The target is DnaJ homolog subfamily C member 24.

Target sequence: MMAVEQMPKKDWYSILGADPSANISDLKQKYQKLILMYHPDKQSTDVPAGTVEECVQKFIEIDQAWKILGNEETKREYDLQRCEDDLRNVGPVDAQVYLEEMSWNEGDHSFYLSCRCGGKYSVSKDEAEEVSLISCDTCSLIIELLHYN

Starting minibinder: PPEKAMAGMSKKEKREFLKRRMKKHARRALILIAMMQLREIRKAFKIKEPLYDMRYEAVMALLKILKPAIKAID

Structure prediction before any mutation:
């Protein structure tokens, strides 16, 4: 099995040069300044090719950042995801697993997975579609149950 | 199990071990509450719940309190 390269998450606030507490009005000003600086139409024929490619890449990133941070709904979803990621980093989330990686217990109709502490994670079939976090029955570790979308 | 891990410890060492274990369970509880709140607000967004804006701000305010509290338990 090929090793999966771990990619760092993009920080859209950093790409716009903004504080995470900035409101949309402040973010718009940052975006407008940056997009004018890196817009492809500002390229001239005497600009070195590597410089043009760099500007196009920055323009794409800046536009991607604005697509997320410039709309209240998508910004709220992004900020929620940032909070969740922070909690995973400070919390006892041991792994992210799909239901297929868990074992089935016919006796109680539940999925389970052994914890490295000797305990187990379990979730009933009835709750499996609604649950995203499962705590170990013995220690403080938790796992995240991933769902396909 | 805690009994096995405490074998051979002094009275002071057992007290510190149990205190540390209780702190880890408290941190777990706070993290689970925070994650449950995040899940619930995402569901409210999907169904276009009428008070979503107010609930979102309440959840974000709660998270601003919970994150330092989680760190302070360590």
């Amino acid at each position: 099995m090929m090793a999966v390269e771990q990619m760092p998450k993009k920080d859209w606030y950093s790409i716009l040069g903004a504080d995470p507490s900035a409101n949309i009005s402040d973010l718009k000003q940052k975006y407008q300044k940056l997009i004018l600086m890196y817009h492809p139409d500002k390229q001239s024929t005497d600009v070195p090719a590597g410089t043009v490619e760099e500007c196009v890449q920055k323009f794409i990133e800046i536009d991607q950042a604005w697509k997320i941070l410039g709309n209240e709904e998508t910004k709220r979803e992004y900020d929620l995801q940032r909070c969740e990621d922070d909690l995973r980093n400070v919390g006892p989330v041991d792994a992210q697993v799909y239901l297929e990686e868990m074992s089935w217990n016919e006796g109680d109709h539940s999925f389970y997975l052994s914890c490295r502490c000797g305990g187990k994670y379990s979730v009933s079939k009835d709750e499996a579609e609604e649950v995203s976090l499962i705590s170990c029955d013995t220690c403080s570790l938790i796992i995240e149950l991933l769902h396909y979308n | 199990p805690p009994e096995k891990a405490m074998a051979g410890m002094s009275k002071k060492e057992k007290r510190e071990f149990l205190k540390r274990r209780m702190k880890k369970h408290a941190r777990r509880a706070l993290i689970l509450i925070a994650m449950m709140q995040l899940r619930e607000i995402r569901k409210a967004f999907k169904i276009k719940e009428p008070l979503y804006d107010m609930r979102y701000e309440a959840v974000m305010a709660l998270l601003k309190i919970l994150k330092p509290a989680i760190k302070a338990i360590d």

All structures and outcomes here are computed predictions, not laboratory measurements.

## Trial 1: R27V/A34I/R42K/Y56S

The starting design is the first baseline. Its R27 hydrogen-bonds to the backbone of target V90, and A34 rests against target L87. Binder R42 bonds to Q81 and forms a salt bridge with E84, while Y56 lies against the target's R76 and L80.

The variant ranks lower and is set aside. It cannot be placed reliably on the target, so its contacts are unknown. Shortening the side chains at 27 and 56 may remove support, but no replacement can be singled out.

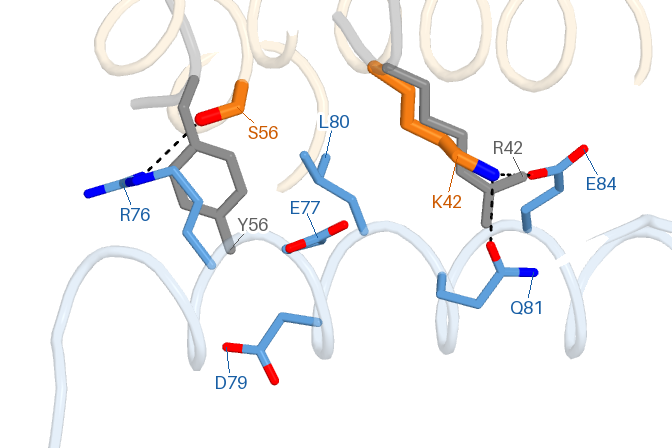
R42K/Y56S near target R76, L80, Q81 and E84, with old side chains gray, new ones orange and target residues blue. Throughout, dashed lines are the polar contacts of just the one model drawn; the description keeps to bonds found in a majority of the models.

## Trial 2: H25F/L32M

On the binder's second helix, H25 only grazes target T138 and C139, and L32 sits against target L133.

This pair ranks far higher and becomes the baseline. F25 settles against target C139 and S140, and M32 reaches S135 and I142. Between them, binder R28 gains contact with P92 and I142 and a hydrogen bond to the L141 backbone. A nonpolar ring and a flexible methionine plausibly seat the helix better against this loop and its neighboring strands, though their contributions cannot be separated.

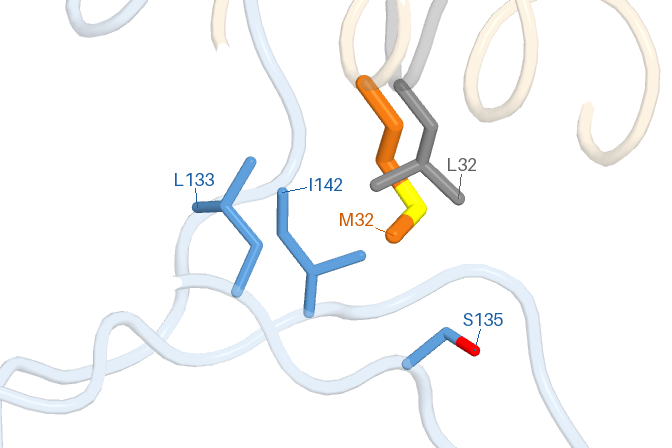
L32M beside target L133, S135 and I142.

## Trial 3: R27F/R28N

Binder R27 bonds to the target's V90 backbone. R28 lies along target P92, S135, S140 and I142 and hydrogen-bonds to the backbone of C136, C139 and L141.

The change is predicted to be severely damaging. F27 finds no lasting partner, and N28 keeps to P92 and S140, bonding to the latter's backbone. Arginine can donate hydrogen bonds to several carbonyls at once, a role that asparagine is probably too short to fill and a phenyl ring cannot play.

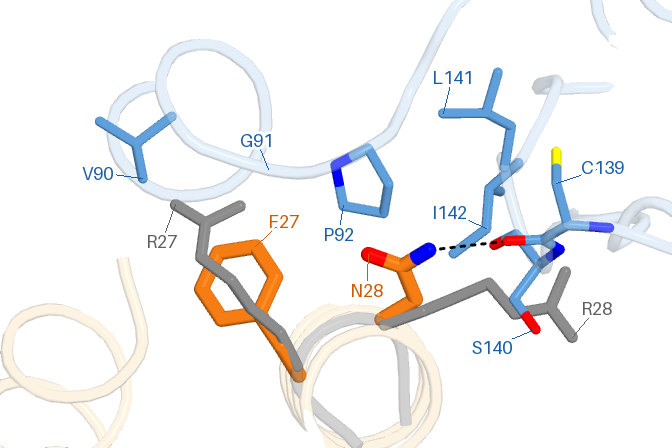
R27F/R28N with target V90 to P92 and C139 to I142.

## Trial 4: R28T/K43H/F45Y/Y52D

Binder R28 holds the target's C136 to L141 loop, and K43 has no steady partner. F45 touches target E73 and E77, while Y52 brushes R76 and L80.

The result ranks far below the baseline. T28 touches P92 and bonds to the S140 backbone, Y45 lies against R76 and E77, and neither H43 nor D52 engages the target. Loss of the arginine's backbone bonds is a likely cause, although it is not isolated.

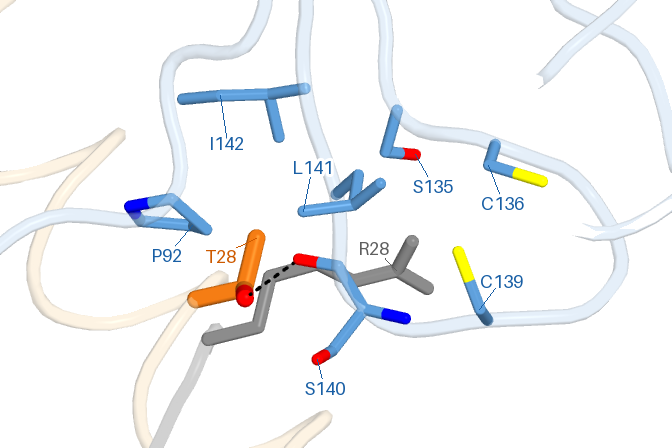
R28T facing target P92, C136, C139, S140 and L141.

## Trial 5: K24R/Y56L

Binder K24 only skims target S140. On the third helix, Y56 covers target R76 and L80.

Together the replacements are predicted to be highly damaging. No dependable arrangement of the complex emerges, so contacts cannot explain the drop. Position 56 is the more involved beforehand, which makes a poor fit of leucine a reasonable guess.

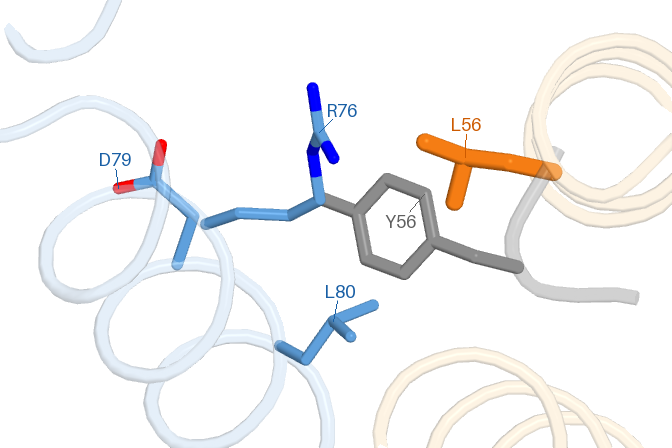
Y56L near target R76, D79 and L80.

## Trial 6: I31F/I41L/Y56M/K67R

Binder I31 touches target G91 and P92, I41 touches L80, and Y56 touches R76 and L80. Binder K67 forms a salt bridge with D86.

The combination ranks higher, and all four replacements pass into the new baseline. F31 keeps the old contacts and adds target L87, V93, L133 and I142. L41 stays on L80, M56 moves to D79, and R67 retains the salt bridge while also lying against D86 and V90. The larger ring filling a hydrophobic patch is an attractive explanation, but it is not tested alone. Evidently position 56 need not be aromatic in this setting.

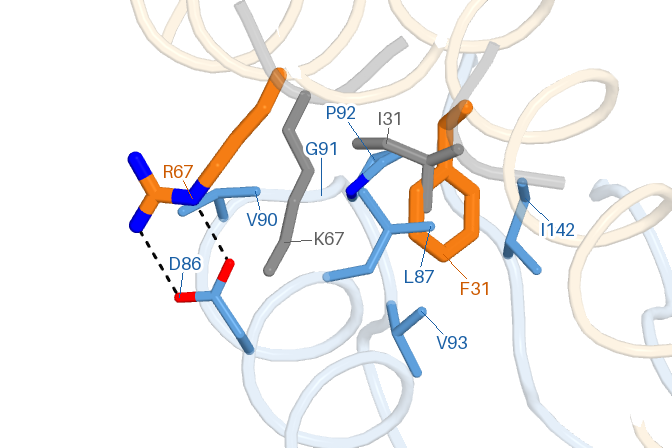
I31F/K67R among target D86, L87, V90, P92, V93 and I142.

## Trial 7: F25Y/R28K

Binder F25 rests on target C139 and S140, and R28 bonds to the backbone of C136, C139 and L141.

The pair ranks lower. Y25 adds a hydrogen bond to the target's T138 backbone, while binder R21 loses its own bond there. K28 preserves the packing but bonds only to C139. Since lysine keeps the positive charge, the result suggests that arginine's spread of hydrogen-bond donors matters.

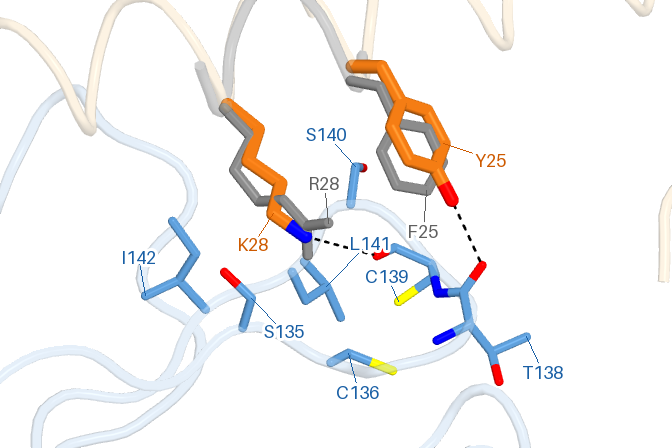
F25Y/R28K along target C136, T138, C139, S140 and L141.

## Trial 8: P2Q/R21V/R28S/I70V

Binder P2 makes no lasting contact. R21 bonds to the backbone of target T138, R28 grips the same loop, and I70 touches target V90.

These replacements are predicted to be damaging. Q2 just reaches T138, V21 lets go of the target, and V70 remains on V90. S28 touches S140 and I142 but bonds only to the S140 backbone. Removing both arginines probably leaves the loop less well held.

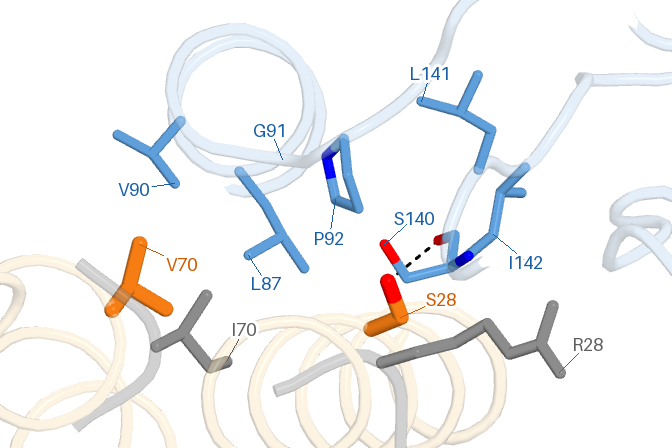
R28S/I70V with target V90, P92, S140 and I142.

## Trial 9: R27V/M32F

Binder R27 bonds to the target's V90 backbone and leans on G91. M32 lies against the target's strand residues L133 and I142.

The variant falls far down the ranking. Neither new side chain holds a steady contact, and binder R21 and F25 lose their hold on target T138 to S140. This end of the helix seems to be dislodged, whether by the missing hydrogen bond, the rigid bulk at 32, or both.

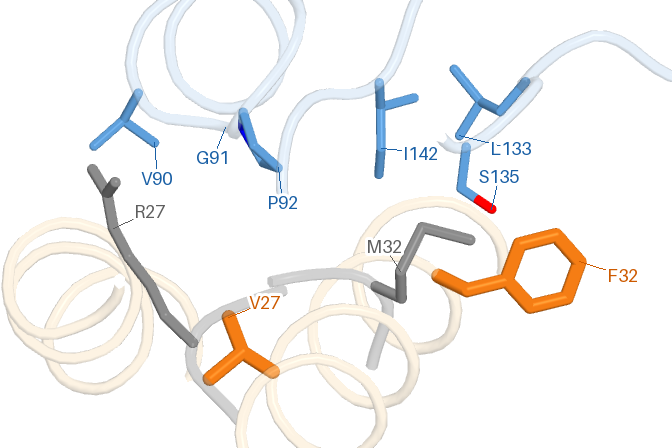
R27V/M32F near target V90, G91, L133 and I142.

## Trial 10: R27Y/M35I

Binder R27 meets target V90 and G91, while M35 spans target L87 and L133.

The prediction is one of heavy damage. I35 keeps both partners, but Y27 has no stable contact. Binder F31 also loses V93, and M32 loses L133. The missing backbone bond may be responsible, though a β-branched residue at 35 could also disturb nearby packing.

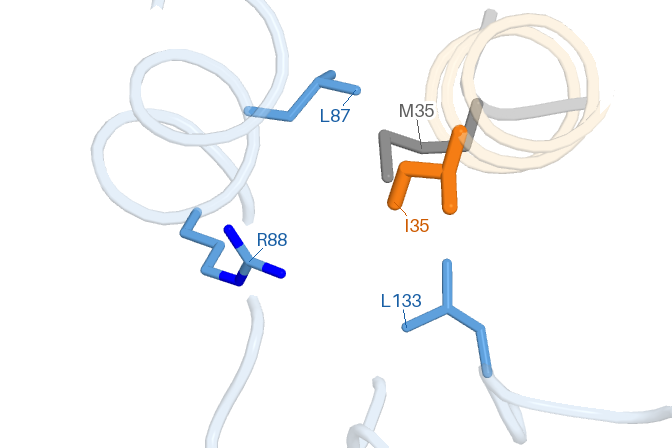
M35I beside target L87, R88 and L133.

## Trial 11: Y52Q/K71I

Toward opposite ends of the binder's third helix, Y52 touches target R76 and K71 touches target V90.

The pair is predicted to be tolerated, ranking about level, and the baseline is kept. Q52 scarcely reaches R76, while I71 still meets V90. Binder D53 loses its salt bridge to R76 as binder R39 gains one to E84. Either the two positions are permissive or the gains and losses cancel.

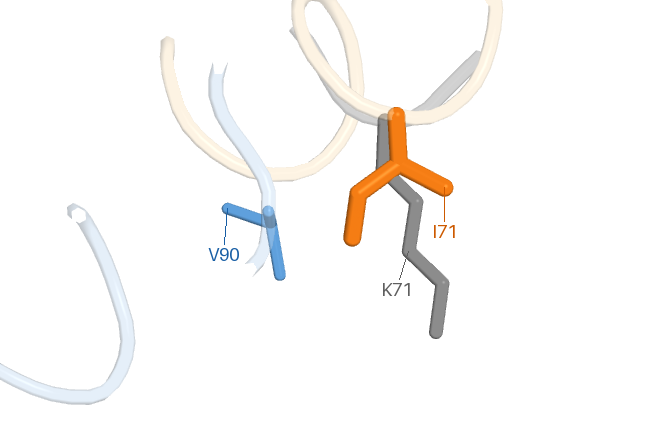
K71I next to target V90.

## Trial 12: L41I/R67N

Binder L41 contacts target L80. R67 lies along target D86 and V90, pairing its charge with D86.

This design ranks below the baseline. I41 still contacts L80, but N67 retains only V90, and binder R27 loses its backbone bond. A short, neutral amide cannot replace the salt bridge, which may account for part of the decline.

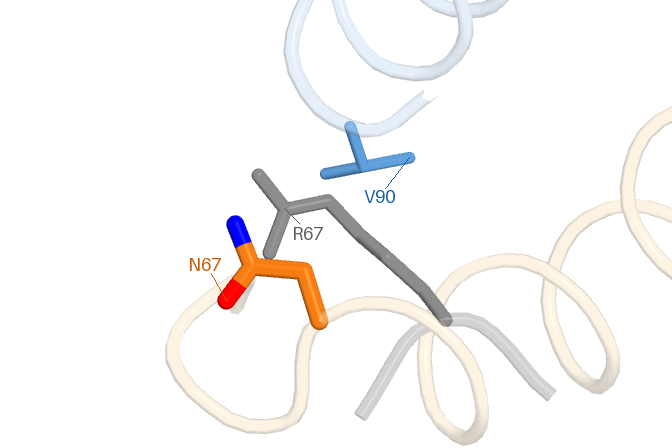
R67N beside target V90, with the old binder laid onto the new pose.

## Trial 13: M56L/M60Y

These binder methionines face a target helix, with M56 on D79 and M60 on C83.

Replacing them is predicted to be damaging. Both positions give up their partners for target L80, which Y60 packs against and L56 only brushes. Flexible, unbranched side chains may follow this helical surface better than a branched chain or a broad ring does.

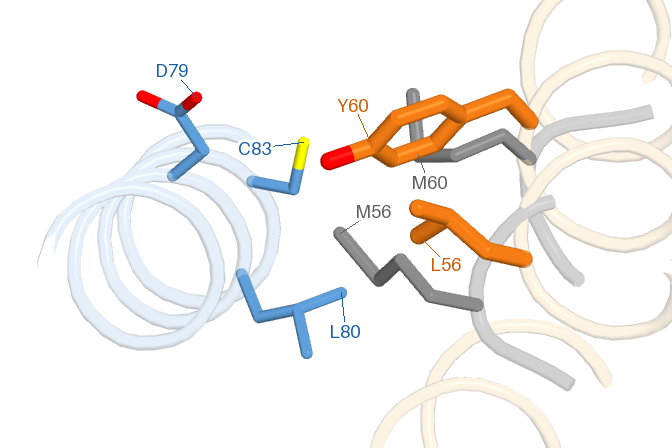
M56L/M60Y opposite target D79, L80 and C83.

## Trial 14: F25Y/R27K/L38V/R67A

Binder F25 sits on target C139 and S140, and R27 on V90 and G91. L38 reaches target C83, E84 and L87, and R67 pairs with D86.

A lower ranking follows. Y25 adds backbone bonds to T138 and C139, and K27 keeps the V90 bond without touching G91. V38, however, reaches only E84, and A67 loses the salt bridge. The added hydrogen bonds apparently do not offset the lost packing and charge pairing.

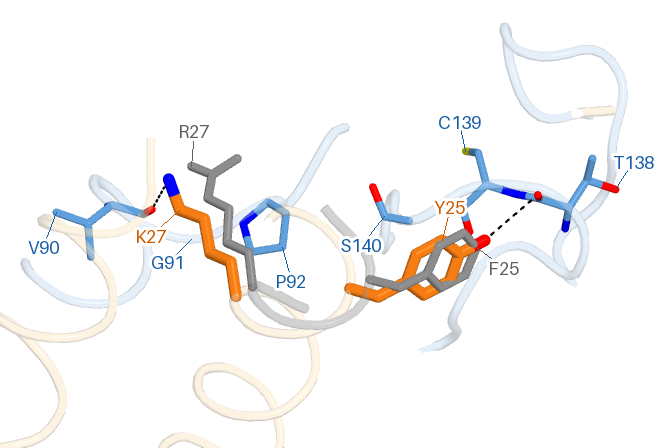
F25Y/R27K with target V90, G91, T138, C139 and S140.

## Trial 15: P1K/F25L/R28P/R39M

Binder P1 lightly touches target T138, as R39 does E130 and S132. F25 and R28 both engage the target loop around C139.

The set is predicted to be damaging. M39 rests on S132, but K1 and L25 have no steady partners. P28 touches S140 and I142 without any of the arginine's hydrogen bonds. Proline cannot donate such bonds and tends to strain a helix, so it is a likely contributor.

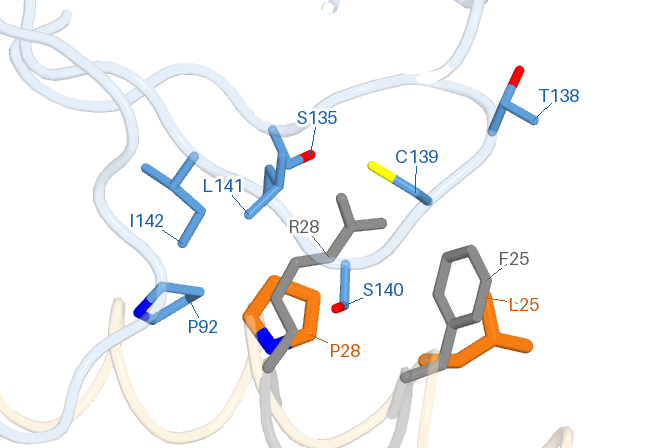
F25L/R28P near target C139, S140, L141 and I142.

## Trial 16: R27E/F31I/L38K/Y52I

Binder R27 bonds to the target's V90 backbone, and F31 fills the patch around P92. L38 lies on target C83, E84 and L87, and Y52 on R76.

The variant ranks far lower, and its position on the target is too uncertain to read contacts from. On chemical grounds, glutamate cannot donate a bond to a carbonyl, isoleucine covers less surface than phenylalanine, and lysine brings charge into a packing site. Any of these could contribute.

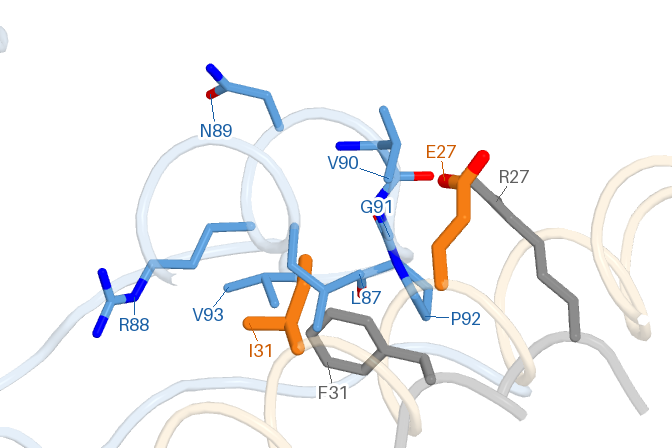
R27E/F31I near target L87 to V93, with the variant laid onto the earlier design's pose.

## Trial 17: E16A/K24R/F25H/L41I

Binder E16 has no regular contact, and K24 grazes target S140. F25 rests on target C139 and S140, and L41 on L80.

This variant ranks lower. A16 and R24 engage no more than their predecessors, H25 keeps the loop contacts, and I41 nearly loses L80. Binder M60 also leaves C83. Looser packing on the target helix or a more polar ring at 25 may be responsible, but the contacts do not settle it.

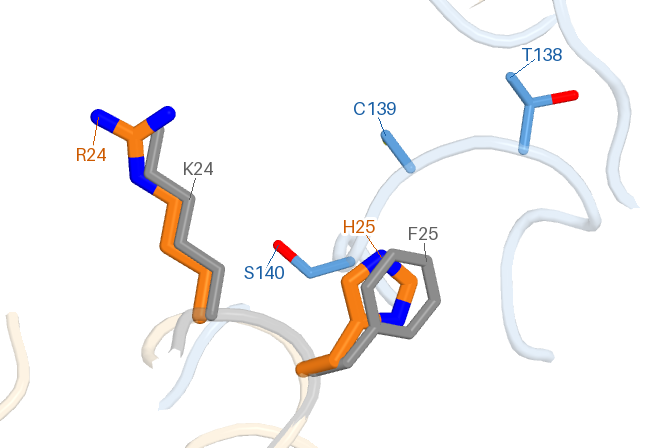
K24R/F25H beside target T138, C139 and S140.

## The final design

The best design is the baseline from trial 6. It carries H25F/I31F/L32M/I41L/Y56M/K67R, ranks far higher than the start, and has a confidently predicted interface.

Final sequence: PPEKAMAGMSKKEKREFLKRRMKKFARRALFMIAMMQLRELRKAFKIKEPLYDMRMEAVMALLKILRPAIKAID

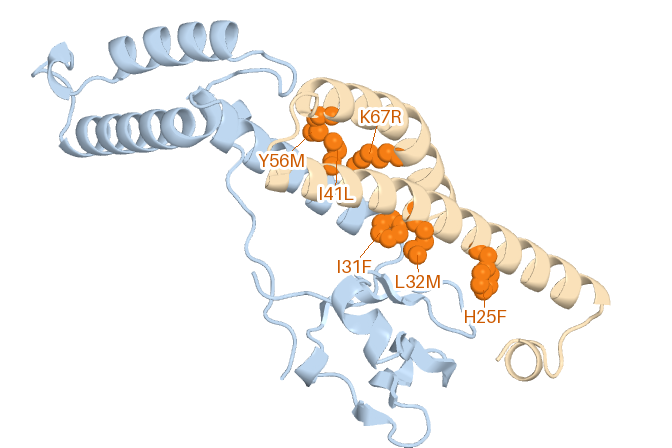
The whole final complex, with the target pale blue, the binder pale orange and side chains that differ from the start as orange spheres.

## What this target wants

Because replacements always come in groups, preferences at single positions are inferences. The predictions favor arginines at binder positions 27 and 28, which bond to the target's backbone at V90 and in the C136 to L141 loop, with R21 assisting at T138. Around them they favor nonpolar side chains: phenylalanine at 25 against the loop, phenylalanine at 31 among target L87, P92, L133 and I142, and methionines at 32 and 35.

Along the target's helix, the favored binder packs with leucines at 38 and 41 and methionines at 56 and 60. It also complements the charges, pairing R42 with target E77 and E84, K48 with E73, D53 with R76, and R67 with D86. Binder positions 52 and 71 appear more forgiving.

The predictions argue against replacing R27 or R28, even with lysine, and against short, neutral residues at 67. They also disfavor designs with an aromatic ring at 32 or 60, leucine at 56, or a smaller or charged side chain at 38.